# Mutating a minibinder against a Xanthomonas DUF4265 domain-containing protein

Target sequence: MSSNVFLHKFHQGRELAIPFDEVIEFLSGYGMPGNGDYRGHVTFPPDEIAEIANVVGDEARGALCIAFNRPFINDQFRALVFEAMQQFGLAAYDDTFYWVYVLPASDGDVPQALLDELSNGIREVSTVGQLWQEWV

Starting binder: HKTIREEAEEFLELLEEYREKGEATQEEANRIFFQLMRFLGKVSDKEIAFILNILYIKALAHGDKEALEELIEMTEEIIKENA

The predicted pose of the binder on its target:
């Protein structure tokens, strides 16, 4: 099965949109956004970061989340994710449902629907090395 | 520019194919993922969109057949509401 990682902004148990254009600009420092209707489809150099990132939403609705397909869980990916978490106030989780990673003082914002699925719960992270530490 | 109904219908078709086969190749899984992302981007209720994503993970990554049926049913309801 393919591996997926999701970055969402949560507030008081609900999802918030983040600015679509700002997310695309952030990702453009790492990869290449598409054109037109595919602007939210960001591709990366071979064997770097992920096969693709999807910025879910559009300019009018904002970005609901950043979704990575088949990321390489390495230092480059962790750095991108940590920077995105800091810049946009995001939480991160993957399709294993082991952890949701949050910045300090953000654990109260995670929706119950996600908490109910997590086998390990909430993990507060303050450094990049704490993201997916066990999956190296 | 596809409507929410069109995106949901395409997602449903992929889910029904997956249910029938009982498995997916990497290419098929990628197609389901990409179509989900397009569909979720047009769902107006963010709580609904998040629940759909949770159900997707349960169905595809964890083999939860009840979650797959619920995902299909919710997708069908969205199509019906946007007919």
């Amino acid at each position: 099965m393919s591996s997926n990682v999701f970055l969402h902004k949560f507030h008081q148990g609900r999802e918030l949109a983040i600015p679509f254009d700002e997310v695309i600009e952030f990702l453009s420092g790492y990869g290449m956004p598409g054109n037109g209707d595919y602007r939210g489809h960001v591709t990366f150099p071979p064997d770097e970061i992920a096969e693709i990132a999807n910025v879910v939403g559009d300019e009018a609705r904002g970005a609901l989340c950043i979704a990575f397909n088949r990321p390489f869980i390495n230092d480059q990916f962790r750095a991108l994710v940590f920077e995105a978490m800091q810049q946009f106030g995001l939480a991160a989780y993957d399709d294993t449902f082991y952890w949701v990673y949050v910045l300090p003082a953000s654990d109260g914002d995670v929706p119950q629907a996600l908490l109910d699925e997590l086998s390990n719960g909430i993990r507060e992270v303050s450094t990049v090395g704490q993201l997916w530490q066990e999956w190296v | 520019h596809k409507t929410i109904r069109e995106e949901a219908e395409e997602f449903l078709e992929l889910l029904e194919e997956y249910r029938e086969k009982g498995e997916a190749t990497q290419e098929e899984a990628n197609r389901i993922f990409f179509q989900l992302m397009r569909f979720l981007g047009k769902v107006s209720d963010k709580e609904i969109a998040f629940i759909l994503n949770i159900l997707y993970i349960k169905a595809l990554a964890h083999g939860d057949k009840e979650a797959l049926e619920e995902l299909i049913e919710m997708t069908e309801e969205i199509i019906k509401e946007n007919a």

Every structure and binding outcome here is a prediction, with no experimental measurement behind it.

## Arg38→Tyr, Gly41→Val, Phe50→Trp

How do these binder mutations rate against the starting design, the current lead?

Result: Very harmful, most likely. On binder helix 2, Tyr38 and Val41 add contact with target Tyr38 and Val56. On helix 3, Trp50 keeps phenylalanine's target partners: His8, Phe10, Glu15, Tyr93, Pro111 and Leu114. The contacts don't explain the drop, though tryptophan may crowd this largely hydrophobic pocket.

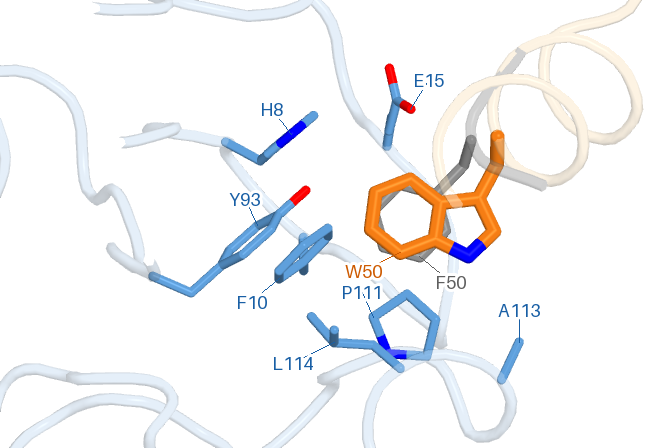
Phe50→Trp near target His8, Phe10 and Tyr93, with the old side chain gray, the new one orange and target residues blue. Dashes in these pictures mark polar contacts in a single prediction; the text counts only contacts that most of the models share.

## Phe50→Ile, Ile54→Leu, Tyr56→Phe

Would this mutant be preferred over the current lead?

Result: No, the lead is predicted to bind far better. The mutant cannot be placed reliably. It removes the pocket's aromatic ring, reshapes the side chain against target Phe97 and Glu117, and deletes the hydroxyl that bonds to target Asn4. Any of these could contribute.

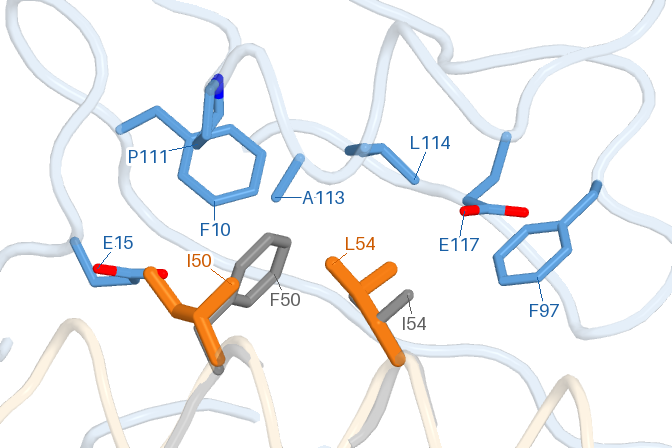
Phe50→Ile and Ile54→Leu, overlaid on the earlier pose, near target Phe10, Phe97 and Leu114.

## Lys46→Leu, Glu47→Arg, Ala61→Lys

Do these mutations damage the interface?

Result: No, they are predicted to benefit binding, and this mutant becomes the current lead. Leu46 extends the packing from target Leu64 to Glu15, Leu16 and Ala17. Arg47, despite nearby target Arg14, forms a salt bridge with Glu15 and bonds to Gly13's backbone. Lys61 adds a salt bridge to target Asp95. Broader packing and complementary charges along helix 3 plausibly share the credit.

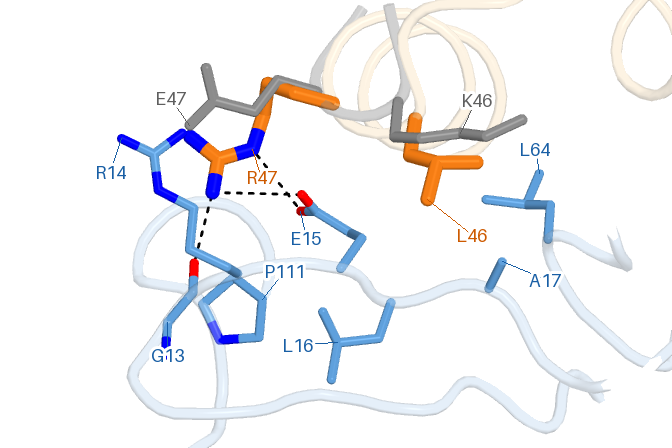
Lys46→Leu and Glu47→Arg near target Arg14, Glu15 and Leu64.

## His1→Ser, Met37→Tyr, Leu46→Ala

Plainly, does this combination help or harm binding?

Result: It harms predicted binding severely. Terminal residue 1 stays peripheral, and helix 2's Tyr37 adds contact with target Phe6. Ala46, however, gives up target Leu16 and Ala17 and only grazes Glu15 and Leu64, making lost packing a likely cause.

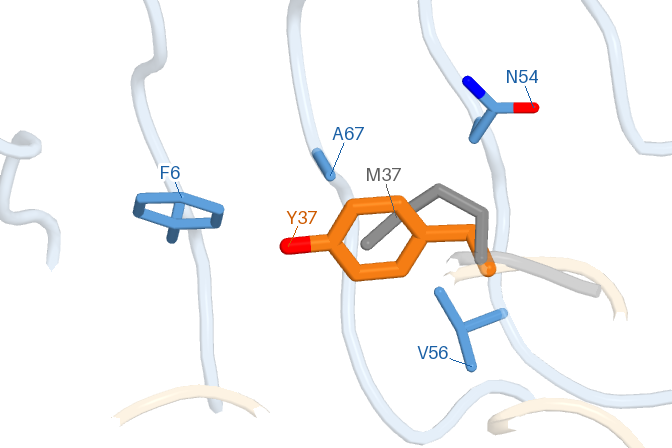
Met37→Tyr near target Phe6, Asn54 and Val56.

## Asn30→Asp, Met37→Tyr, Tyr56→Ala

How does this mutant fare against the current lead?

Result: About equally in the prediction, so the lead stays. Helix 2's Asp30 gains a salt bridge with target Arg70, while Ala56 loses the bond to target Asn4. Tyr37 again reaches target Phe6, which binder Phe33 no longer touches. Gains and losses may cancel, but Tyr37 can evidently be accommodated.

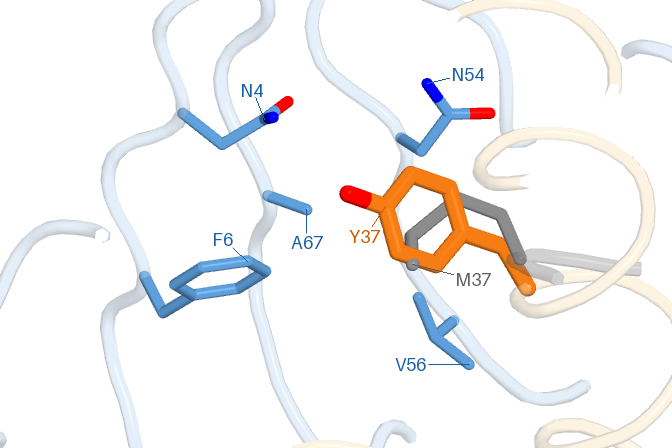
Met37→Tyr near target Asn4, Phe6 and Ala67.

## His1→Ser, Asn30→Asp

How does this pair rate as a modification to the binder?

Result: Beneficial, most likely, and both mutations join the current lead. Asp30 keeps the hydrogen bond to target Asn69 and pairs with Arg70, despite the like charge of nearby Glu51. Residue 1 only brushes target Asp37 before and after, so the salt bridge is the likelier explanation, though it is not tested alone.

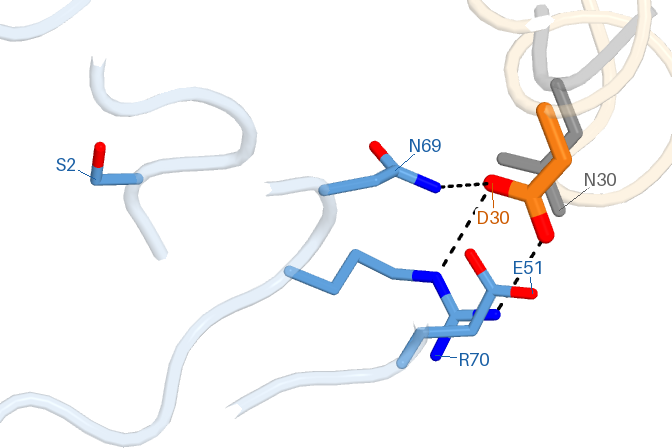
Asn30→Asp near target Glu51, Asn69 and Arg70.

## Phe33→Met, Phe50→Gln, Tyr56→His

Would this mutant be chosen over the current lead?

Result: No, its predicted binding is far worse, with no dependable binding mode. Helix 2 loses the ring lying on target Asn4, Ala67, Phe68 and Asn69, and histidine replaces the tyrosine bonded to Asn4. Polar glutamine is also probably a poor match for the pocket around target Phe10 and Leu114.

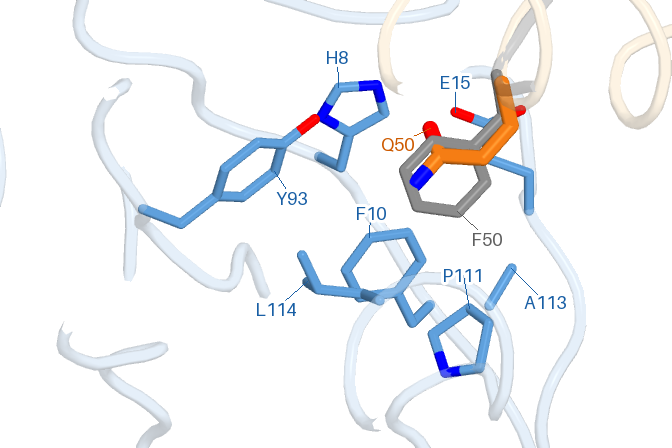
Phe50→Gln, overlaid on the earlier pose, near target Phe10, Tyr93 and Leu114.

## Met37→Ala, Ala49→Ser, Lys61→Leu

Does the interface suffer from these mutations?

Result: Yes, predicted binding suffers badly. Ala37 no longer reaches target Val56, and helix 3's Ser49 scarcely meets target Leu64. Leu61 lies against target Asn4 and Asp95 but cannot form a salt bridge. Both lost hydrophobic contact and lost charge pairing may matter.

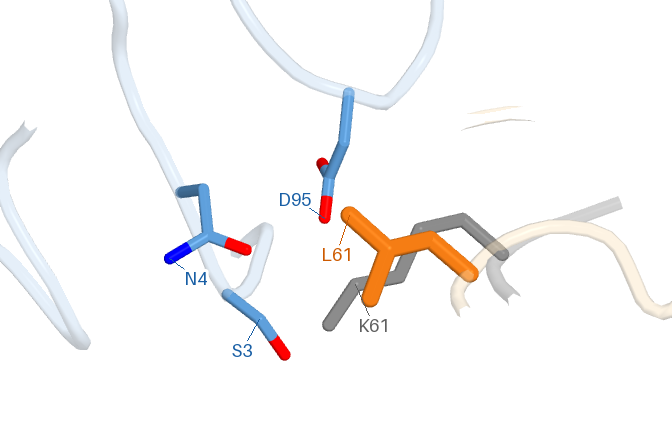
Lys61→Leu near target Ser3, Asn4 and Asp95.

## Leu46→Val, Phe50→Tyr, Lys58→His

Do these mutations help or harm?

Result: They greatly harm predicted binding, leaving the binder's placement uncertain. Valine may be too short to span target Ala17 and Leu64, and tyrosine brings a hydroxyl into the Phe50 pocket. Farther along helix 3, mostly uncharged histidine replaces the lysine paired with target Glu117.

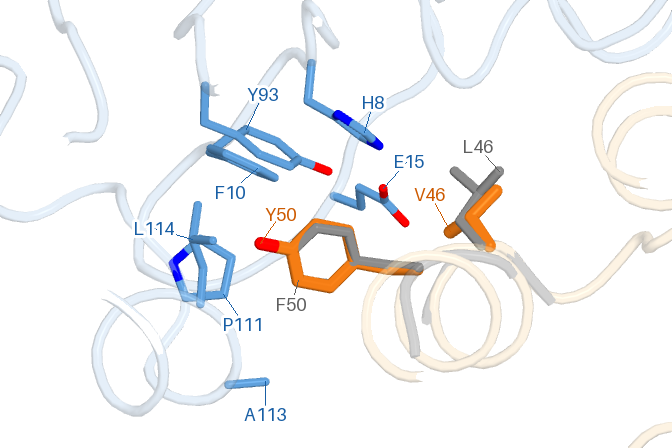
Phe50→Tyr and Leu46→Val, overlaid on the earlier pose, near target Phe10, Glu15 and Tyr93.

## Met37→Leu, Phe50→Trp

How does this mutant compare with the current lead?

Result: It fares far worse in the prediction. Leu37 keeps target Asn54 and Val56 and adds Ala67. Trp50 loses target Tyr93, while binder Asp30 loses its bond to target Asn69. A second poor showing with tryptophan suggests that the larger ring fits badly.

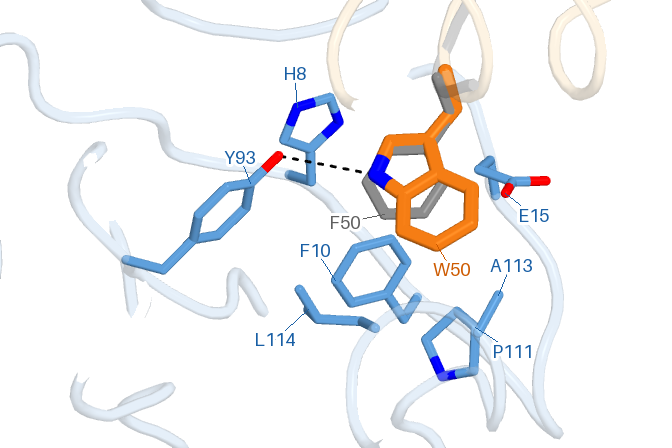
Phe50→Trp near target His8, Tyr93 and Pro111.

## Leu40→Ile, Phe50→Arg

How would you rate these mutations?

Result: Very harmful, most likely, and no reliable complex emerges. Leu40 on helix 2 only skims target Val56 and Leu64, so suspicion falls on Arg50. Even with target Glu15 nearby, a charge probably cannot replace a ring among Phe10, Pro111 and Leu114.

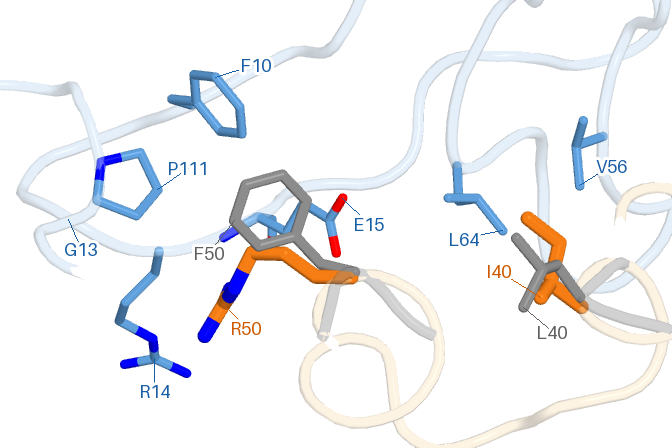
Phe50→Arg and Leu40→Ile, overlaid on the earlier pose, near target Phe10, Glu15 and Val56.

## Gln26→Gly, Phe34→Leu, Lys58→Tyr

Is this mutant preferable to the current lead?

Result: No, the lead is expected to bind better. On helix 2, Gly26 swaps packing on target Arg70 for a backbone hydrogen bond, and Leu34 touches target Ile52 instead of Tyr38 and His41. Tyr58 contacts target Phe97 and hydrogen-bonds to Glu117, but the salt bridges to both Glu117 and Asp95 disappear, which may explain the decline.

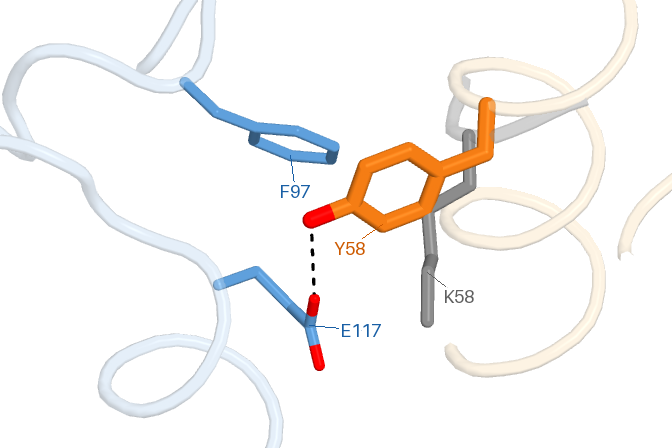
Lys58→Tyr near target Phe97 and Glu117.

## Gln26→Tyr, Arg38→His

Does this pair damage the interface?

Result: No, predicted binding holds about level, and the lead is kept. Tyr26 gives up steady contact with target Arg70, while His38 hydrogen-bonds to target His41, which arginine only grazed. Either these positions matter little or the changes offset each other.

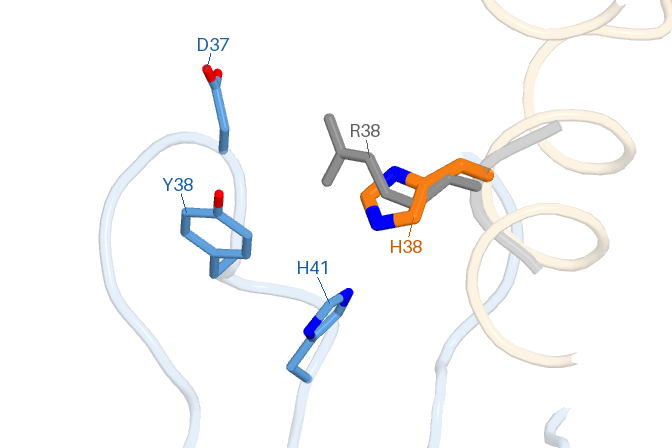
Arg38→His near target Asp37, Tyr38 and His41.

## Phe33→Gln, Leu46→Lys

Put simply, do these mutations help or harm?

Result: They harm predicted binding. Gln33 loses target Ala67 and Phe68 and only brushes Asn4 and Asn69. Lys46 keeps target Glu15 and Leu64 but loses Leu16 and Ala17. Thinner packing at both sites is the probable cost.

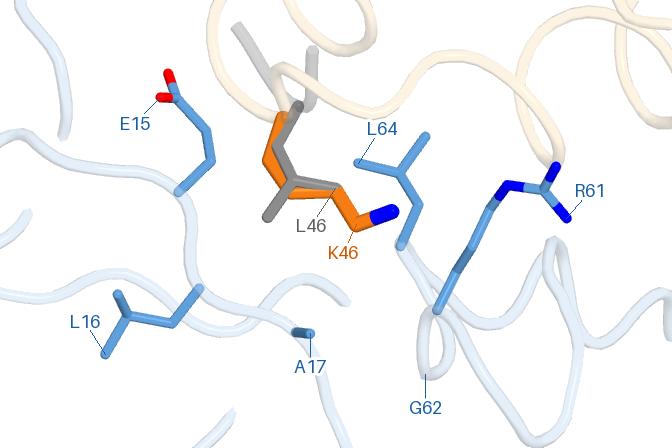
Leu46→Lys near target Glu15, Ala17 and Leu64.

## Asn53→Lys, Lys58→Ile

Briefly, how does this mutant fare against the current lead?

Result: Far worse, by prediction. Helix 3's Lys53 keeps target Phe6 and Tyr93 and adds a bond to His8, but binder Phe50 loses Tyr93. Ile58 touches target Glu117 without pairing with its charge. The missing salt bridge, or a long charged side chain beside the pocket, could outweigh the new bond.

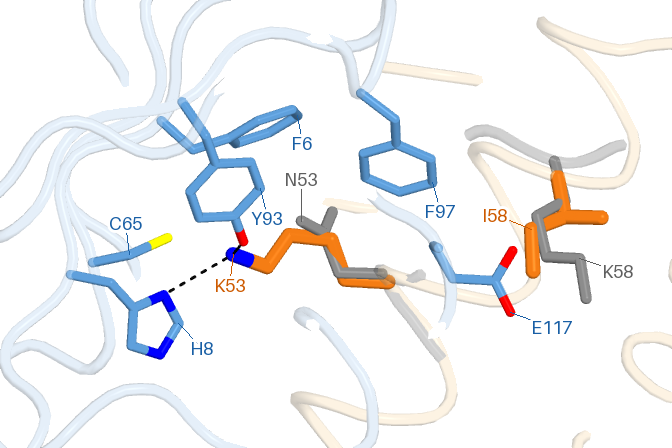
Asn53→Lys and Lys58→Ile near target His8, Tyr93 and Glu117.

## Met37→Ile, Ile51→Leu, Lys58→Met

What rating does this combination earn?

Result: Very harmful, most likely; the model finds no convincing placement. Branched isoleucine replaces flexible methionine over target Asn54 and Val56, while helix 3's Ile51 had little contact beyond a brush with target Ala113. Met58 again removes the charge facing target Glu117, a plausible but unproven cause.

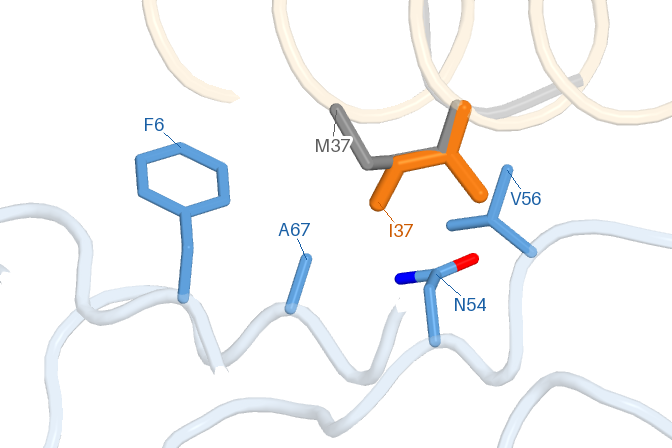
Met37→Ile, overlaid on the earlier pose, near target Asn54, Val56 and Ala67.

## Phe50→Tyr, Ile57→Met

Would this mutant be favored over the current lead?

Result: No, it is predicted to bind far worse, and its position on the target is unresolved. In the lead, helix 3's Ile57 rests on target Phe6, Asp95 and Phe97. Methionine may fit there less snugly, but Tyr50's recurrence suggests that the pocket resists even an added hydroxyl.

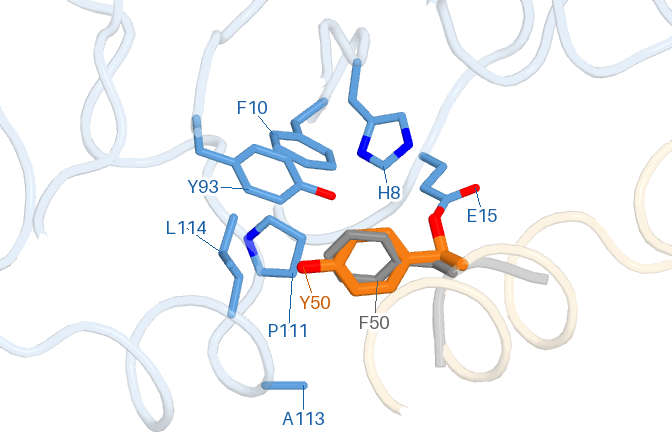
Phe50→Tyr near target His8, Phe10 and Tyr93.

## Phe34→Tyr, Leu46→Arg

Is the interface damaged by these mutations?

Result: No, binding likely holds, and the lead is unchanged. Tyr34 trades target Tyr38 and His41 for a hydrogen bond to Glu51. Arg46 covers target Glu15, Ala17 and Leu64 and bonds to Glu15's backbone. Unlike lysine, it keeps Ala17, so coverage may matter more here than being uncharged.

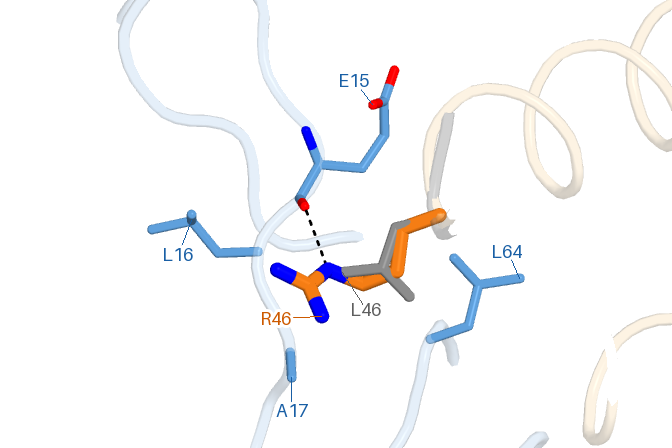
Leu46→Arg near target Glu15, Ala17 and Leu64.

## Ser1→His, Phe33→Tyr, Ile57→His

Does this set help or harm binding?

Result: It harms predicted binding. Residue 1 remains marginal. Tyr33 and His57 both hydrogen-bond to target Asn4, and His57 keeps isoleucine's partners. However, Tyr33 loses target Ala67 and Phe68, and binder Met37 loses target Val56. The polar bonds apparently fail to repay the lost packing.

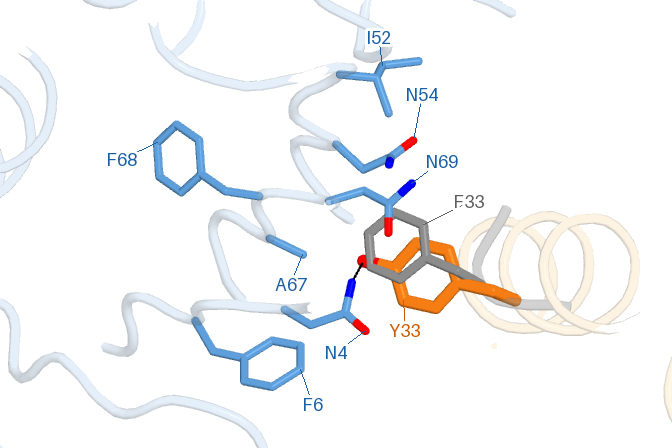
Phe33→Tyr near target Asn4, Ala67 and Phe68.

## The final design and what the target wants

The best design carries His1→Ser, Asn30→Asp, Lys46→Leu, Glu47→Arg and Ala61→Lys. It is predicted to bind far better than the start, with a confidently modelled interface.

Final binder: SKTIREEAEEFLELLEEYREKGEATQEEADRIFFQLMRFLGKVSDLRIAFILNILYIKALKHGDKEALEELIEMTEEIIKENA

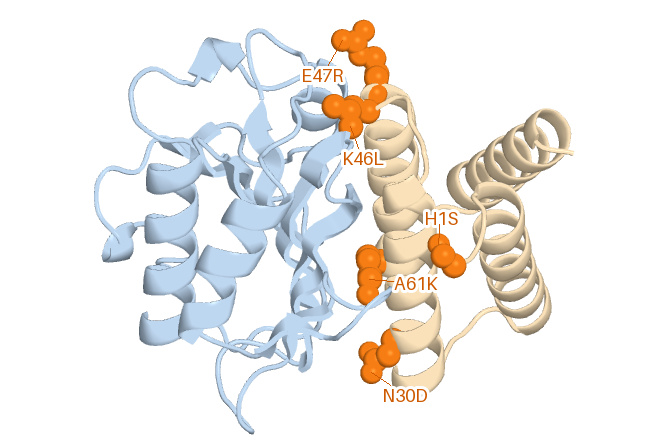
The whole final complex, with the target pale blue, the binder pale orange and side chains that differ from the start as orange spheres.

Because the mutations come in groups, each position's role is inferred. Above all, the predictions favor phenylalanine at binder position 50, in the pocket lined by target His8, Phe10, Tyr93, Pro111 and Leu114. Every mutant replacing it, whether with a larger, smaller, polar or charged residue, fares far worse.

Around it, they favor hydrophobic packing: Phe33 on target Ala67 and Phe68, Met37 on Val56, Ala49 on Leu64, and Ile54 and Ile57 on Phe97. Position 46 needs enough side chain to span target Ala17 and Leu64, as leucine or arginine does. Compact, polar Asn53 suits target Tyr93.

They also favor complementary charges: binder Asp30 with target Arg70, Lys58 with Glu117, Lys61 with Asp95, and possibly Arg47 with Glu15. Binder positions 26, 34, 38 and 56 appear more forgiving.

The changes to avoid, on these predictions, are replacing Phe50, removing the charge at 58, shrinking residue 46, and trading hydrophobic packing for extra hydrogen bonds.